The starting design is a 64-residue minibinder that lays a long loop across an ASC-1 homology (ASCH) domain-containing protein from Salinicoccus and rests two helices against it.

Target: MELTMGLLDTHLNTIKSGIKTIEVRLNDEKRRKIRVGDTIRFIQVPDEAEEIRAVVKGLKVFPTFREMYENVSAEDMGAQGGSVESMVENTYEIYTPEQERKYGTLAITIKYVV

Starting binder: QSDDEFIPGFDEREEMDVSPESLARLRRMLDRRIERGASPKLIESLTRLYLQYRRRVEEELRRQ

Here is the predicted structure of the unmutated complex.
């Protein structure tokens, strides 16, 4: 099955280079439909200027982004040199603590389809 | 000085409330990266994202 998700071009580039192997999202209703073996079509936001495809290799749920960031490689998530504290602060610019509590978080292990 | 530029994956069209509050959060995100001297490419991408999202919020407010 194929699922479409938006992504900033910086993350698209790190997936294409093989550096980023783990995608970070809320575990909302749409993400809960993802299964290992699915294909994700990542579309560049906001312009939709580029898309890539990646295969889902693994799925791991965490109750909070802090717990995820404490247990998952920052480099694998595309977070070069970031601290857990700064990564959490940056995440709350996008997702609210209320959303985090409601849905939980999802780490998606992916492999770029050349 | 290395600043953390990490931003989790999201699609603003699906995963952010269309509201002045969400727009303000996105603006603060952009401003923080400018202040920290983030890469020009990241700042450009976030600026385009902010402007497109601002149009959506303005459009939604006109509907109300």
């Amino acid at each position: 099955m194929e699922l479409t998700m938006g992504l900033l071009d910086t993350h698209l580039n790190t997936i294409k280079s093989g550096i980023k192997t783990i995608e970070v999202r809320l575990n909302d209703e749409k993400r809960r439909k993802i299964r290992v073996g699915d294909t994700i079509r990542f579309i560049q936001v906001p312009d939709e200027a580029e898309e890539i495809r990646a295969v889902v290799k693994g799925l791991k749920v965490f109750p909070t982004f802090r717990e995820m960031y404490e247990n998952v490689s920052a480099e694998d998530m595309g977070a070069q040199g970031g601290s857990v504290e700064s990564m959490v602060e940056n995440t709350y610019e996008i997702y609210t603590p209320e959303q985090e509590r409601k849905y939980g978080t999802l780490a998606i292990t992916i492999k770029y389809v050349v | 000085q290395s600043d953390d530029e990490f931003i989790p994956g999201f699609d603003e069209r699906e995963e952010m409330d269309v509201s002045p509050e969400s727009l303000a959060r996105l603006r603060r995100m952009l401003d923080r990266r400018i202040e920290r001297g983030a890469s020009p490419k990241l700042i450009e991408s976030l600026t385009r994202l902010y402007l497109q999202y601002r149009r959506r919020v303005e459009e939604e407010l006109r509907r109300q």

In the binder's loop, F6 sits in a hydrophobic pocket, while E14 and E15 meet basic side chains. Helix 1 lies against target E93 and I94, and helix 2 against target D9, P46 and D47. All structures and binding changes here are computed, not measured.

Trial 1 changes D to G at loop position 4, where the aspartate touches target G82 and hydrogen-bonds to S86 and the M87 backbone. The predicted call is little change in binding. Glycine keeps only a backbone hydrogen bond to target N90, so the side chain appears dispensable. The starting design remains the incumbent, the best so far, and only improvements are carried forward.

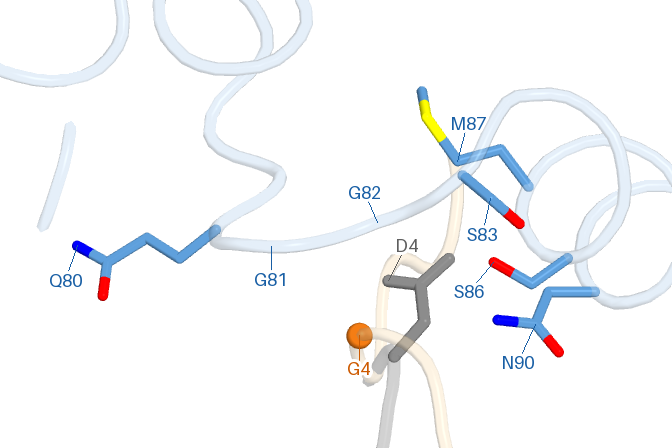
D to G at position 4 near target G82, S86, M87 and N90, with the old side chain gray, the new orange and the target blue. Dashes in these pictures mark polar contacts in a single prediction; only those that persist from model to model count as bonds in the text.

Trial 2 changes D to Y at position 4, D to E at 11 and L to M at 49, which touch target S86, G6 and P46 respectively. For predicted binding, the combination is detrimental. Y4 trades its hydrogen bonds for contact with target T10, E11 pairs with target K30 and R31, and M49 adds target L8. Binder R13 loses its salt bridge to target E48, and the losses may outweigh the gains.

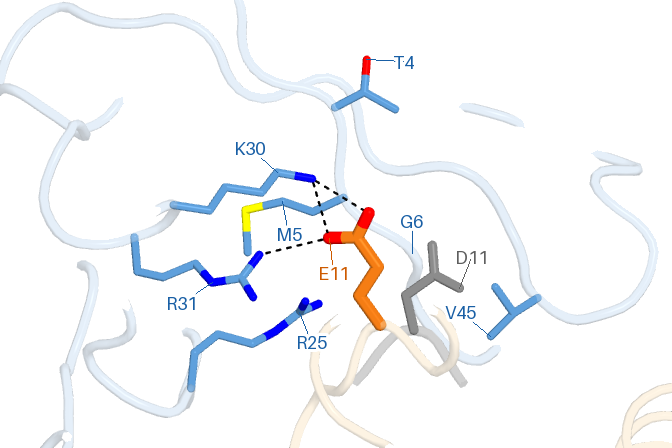
D to E at position 11, near target G6, K30 and R31.

Trial 3 changes E to G at position 44, a helix 2 site with no consistent target contact. The computed verdict is inconsequential. Glycine makes no lasting contact either, which probably explains the indifference.

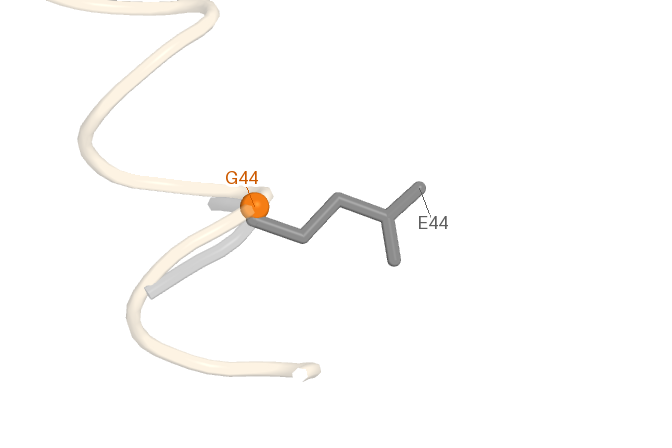
E to G at position 44, with no target residue close by.

Trial 4 changes Q to L at position 52, where helix 2 rests on target P46. The variant is expected to fall short of the incumbent. Leucine only grazes P46, and hydrogen bonds to target V24 and D9 disappear elsewhere, suggesting a shifted fit.

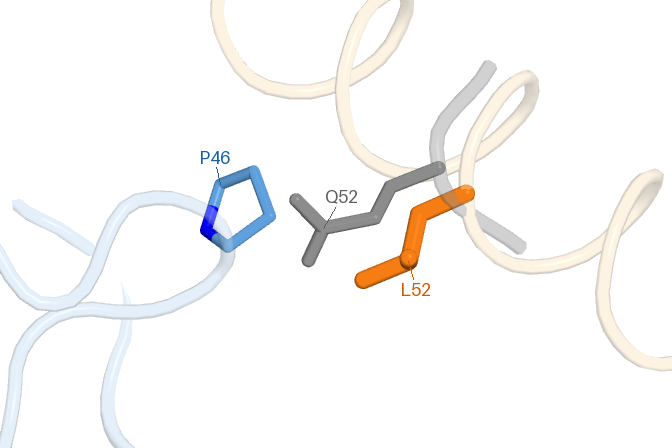
Q to L at position 52, beside target P46.

Trial 5 changes M to K at position 29, where helix 1 leans on target E93 and I94. Modelled binding is far worse than the incumbent's, and the binder cannot be placed reliably. Despite the nearby glutamate, a positive charge may be costly between the target's hydrophobic I94 and the binder's own arginines.

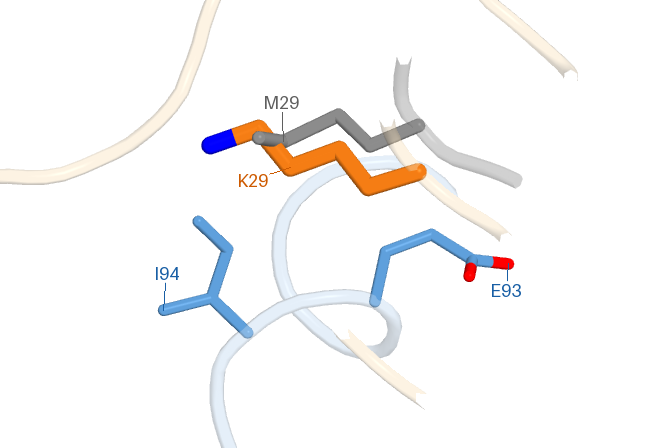
M to K at position 29, near target E93 and I94.

Trial 6 changes F to E at position 10, E to D at 14 and M to L at 29. F10 lies on target I94 and Y95, E14 pairs with target K30, and M29 touches target E93 and I94. The set is predicted to be highly detrimental. No dependable complex emerges. Putting an acid on a hydrophobic patch is a plausible cause, though not an isolated one.

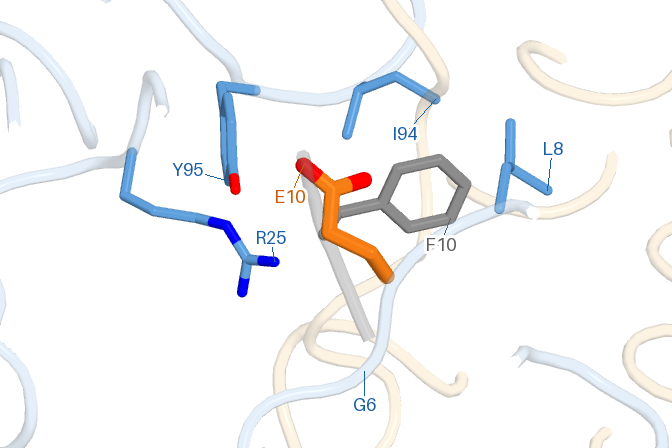
F to E at position 10, overlaid on the earlier pose, near target L8, I94 and Y95.

Trial 7 changes G to E at position 9, E to W at 15 and L to N at 42. The G9 backbone hydrogen-bonds to target V24, R25 and Y95, E15 pairs with target R25 and R31, and L42 brushes target T10. The prediction is sharply reduced binding, with no settled placement. Crowding at position 9 or the removal of salt bridges could be responsible.

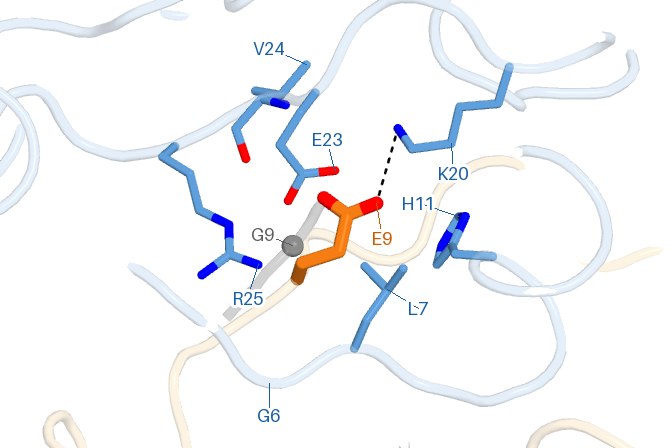
G to E at position 9, near target E23, V24 and R25.

Trial 8 changes F to M at position 6, R to Q at 13 and R to Y at 25. F6 fills the pocket of target Y69, M77, A79 and M87, while the arginines meet target E48 and E93 respectively. For modelled binding, this is very damaging. The pose becomes uncertain, perhaps because separate anchors are disturbed together.

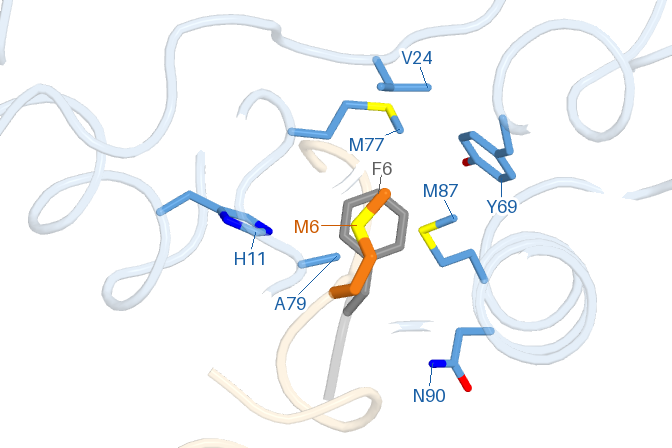
F to M at position 6, among target Y69, M77, A79 and M87.

Trial 9 changes F to D at position 6, D to Y at 11 and L to Y at 49, which touch the target's pocket, G6 and P46 respectively. The computed verdict is strongly detrimental. No trustworthy pose is available, but burying aspartate in a hydrophobic pocket is a likely penalty.

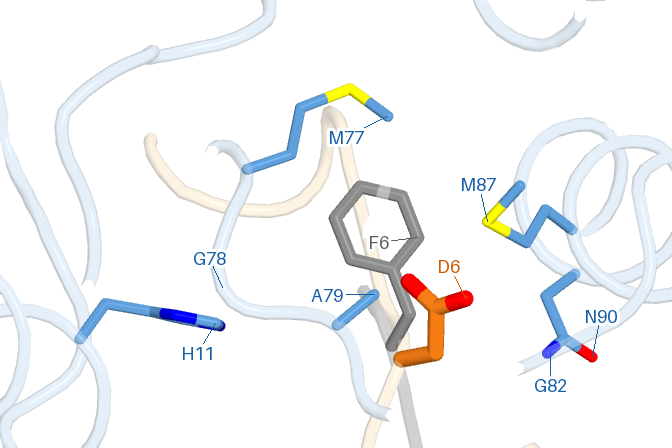
F to D at position 6, near target M77, A79 and M87.

Trial 10 changes E to R at position 5, E to D at 15 and R to A at 36. E5 and R36 only skim target N90, whereas E15 engages target R25, R31 and Y95. The variant is expected to surpass the incumbent, and replaces it. D15 keeps the salt bridge to target R31, rests on Y95 and gains a backbone hydrogen bond to Q99, although it approaches the like-charged D28. Binder F10 and L46 gain target L8, and binder R25 hydrogen-bonds to the target's E93 backbone. This reseating may explain the gain, but no mutation can be credited alone.

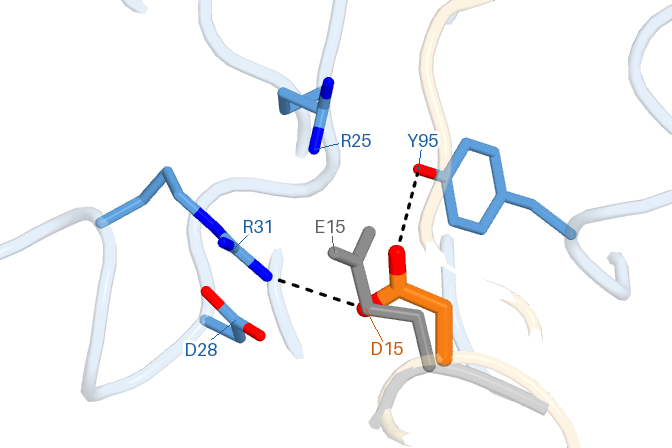
E to D at position 15, near target R25, D28, R31 and Y95.

Trial 11 changes G to K at position 9 and R to N at 25. The glycine backbone bonds to target R25 and Y95, and the arginine holds target E93. Predicted binding is far below the incumbent's, with no reliable placement. Lysine, like glutamate, may be too large at position 9, though the lost arginine could also matter.

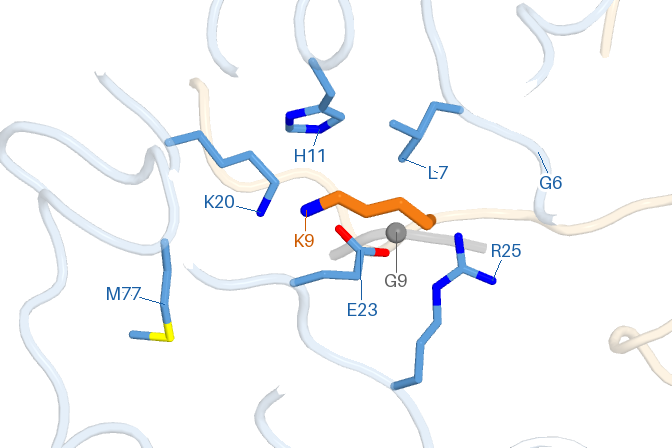
G to K at position 9, near target L7, E23 and R25.

Trial 12 changes S to P at position 2, D to P at 11 and D to F at 15. S2 grazes target Q80, D11 touches target G6, and D15 engages target R31, Y95 and Q99. Together the mutations are predicted to harm binding greatly. P2 has no stable partner, P11 moves onto target I94 and Y95, and F15 makes only glancing contacts. Lost salt bridges to target R31 and E48 probably contribute.

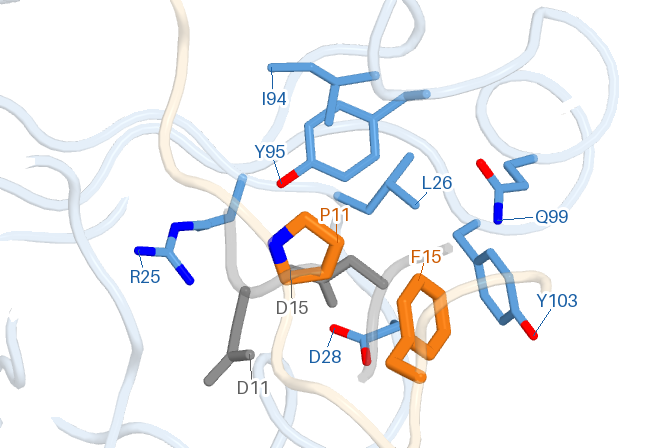
D to F at position 15 and D to P at 11, near target D28, I94, Y95 and Q99.

Trial 13 changes F to M at position 6, in the pocket, and R to Q at 48, which pairs with target D47. The predicted call is reduced binding. Methionine keeps the same pocket partners, while glutamine loses the salt bridge and merely brushes target P46. Either the missing charge or the missing ring could account for it.

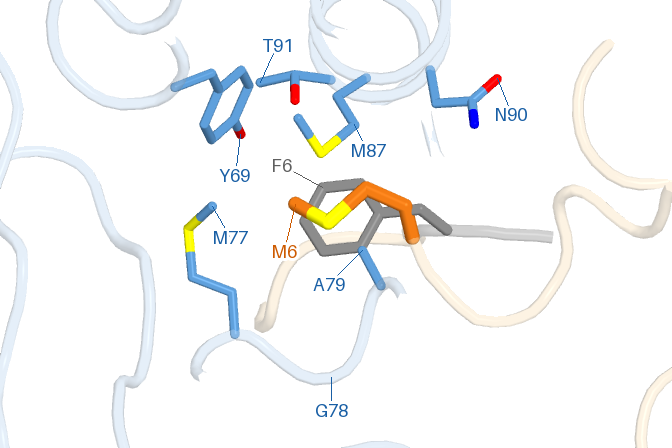
F to M at position 6, among target Y69, A79 and M87.

Trial 14 changes Y to H at position 53, a helix 2 site without a regular target partner. For predicted binding the mutation is beneficial, and it joins the incumbent. Histidine has no regular partner either, so the contacts do not explain the gain.

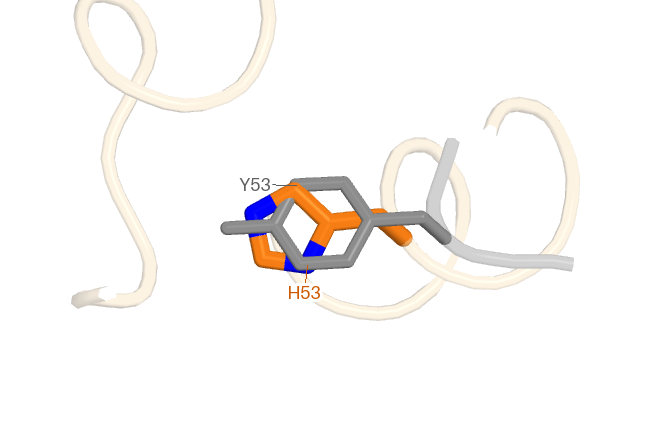
Y to H at position 53, with no target residue close by.

Trial 15 changes D to K at position 3, which skims the target around G81, and D to E at 11, which rests on target G6 and V45. The computed verdict is neutral. K3 stays peripheral. E11 gains salt bridges to target K30 and R31 as binder R13 loses its own to target E48, possibly an even trade.

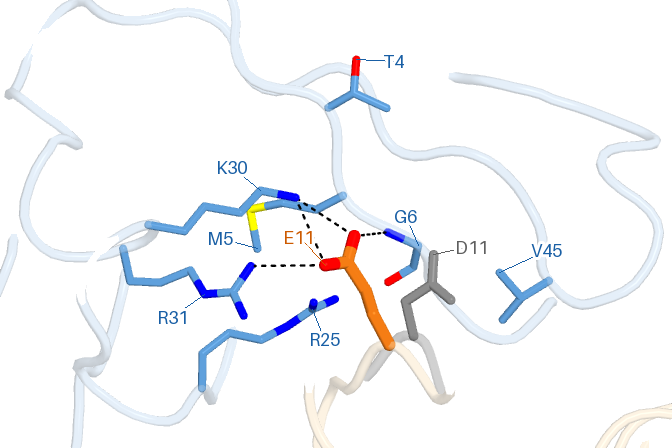
D to E at position 11, near target M5, G6, K30 and R31.

Trial 16 changes M to A at position 29, which touches target E93 and I94, and L to V at 49, which touches target P46. The variant is expected to outperform the incumbent, and both mutations are kept. A29 retains target E93, binder I7 and P8 settle onto target I94, and V49 spans target V45 and P46. Smaller side chains may let the binder seat more snugly, though their effects are not separated.

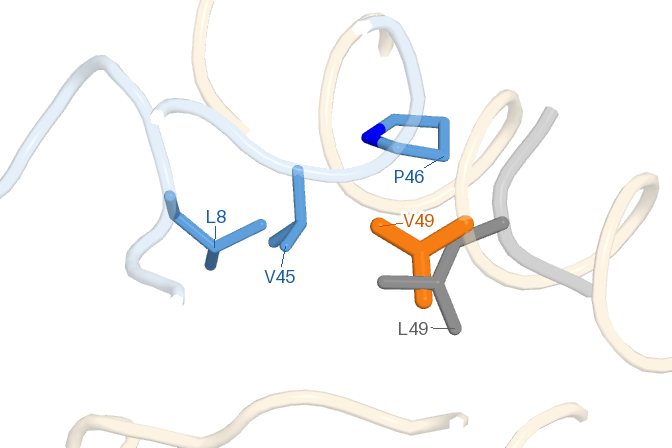
L to V at position 49, near target L8, V45 and P46.

Trial 17 changes F to W at position 6, in the pocket, and G to S at 9, whose backbone bonds to target R25 and Y95. Modelled binding is on par with the incumbent's, so neither is kept. Tryptophan preserves the pocket contacts. Serine loses the bond to target R25 but touches L7 and hydrogen-bonds to E23, suggesting room for a small side chain.

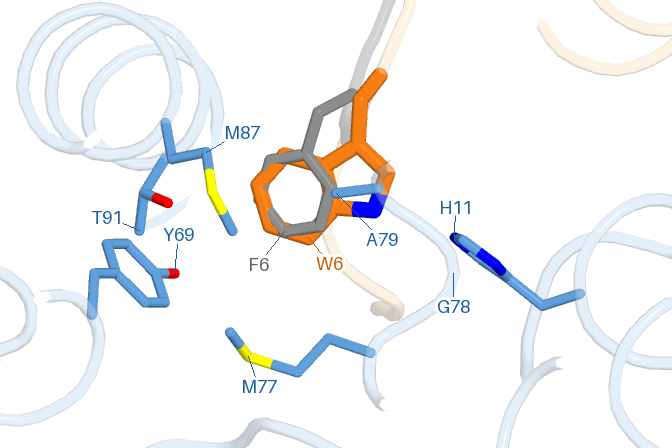
F to W at position 6, among target Y69, A79 and M87.

The best design comes from trial 16 and is predicted to bind far better than the start, with a confidently modelled interface. It carries E to R at position 5, E to D at 15, M to A at 29, R to A at 36, L to V at 49 and Y to H at 53.

Final binder: QSDDRFIPGFDEREDMDVSPESLARLRRALDRRIEAGASPKLIESLTRVYLQHRRRVEEELRRQ

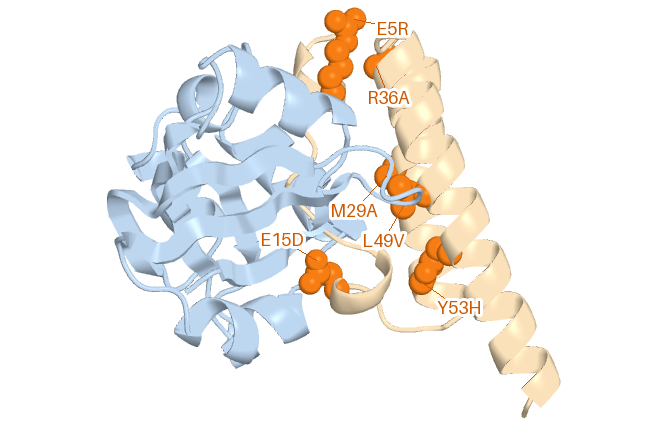
The final complex, with the target pale blue, the binder pale orange and the mutated side chains as orange spheres.

Against this target, the predictions favor a binder loop with an aromatic residue at position 6 for the pocket, glycine or perhaps serine at 9, and hydrophobic residues at 7, 8 and 10 around target I94. Acids at binder positions 14 and 15 complement target K30 and R31, and arginine at 13 meets target E48. On helix 1 they favor arginines at 25, 32 and 33 around target E93, with alanine sufficient at 29. On helix 2 they favor R48, V49 and Q52 against the target stretch from V45 to D47.

The clearest things to avoid are lysine at 29 and leucine at 52, each unfavorable on its own. Combined mutations also argue, less directly, against acids at 6 or 10, long charged side chains at 9 and aromatics at 15.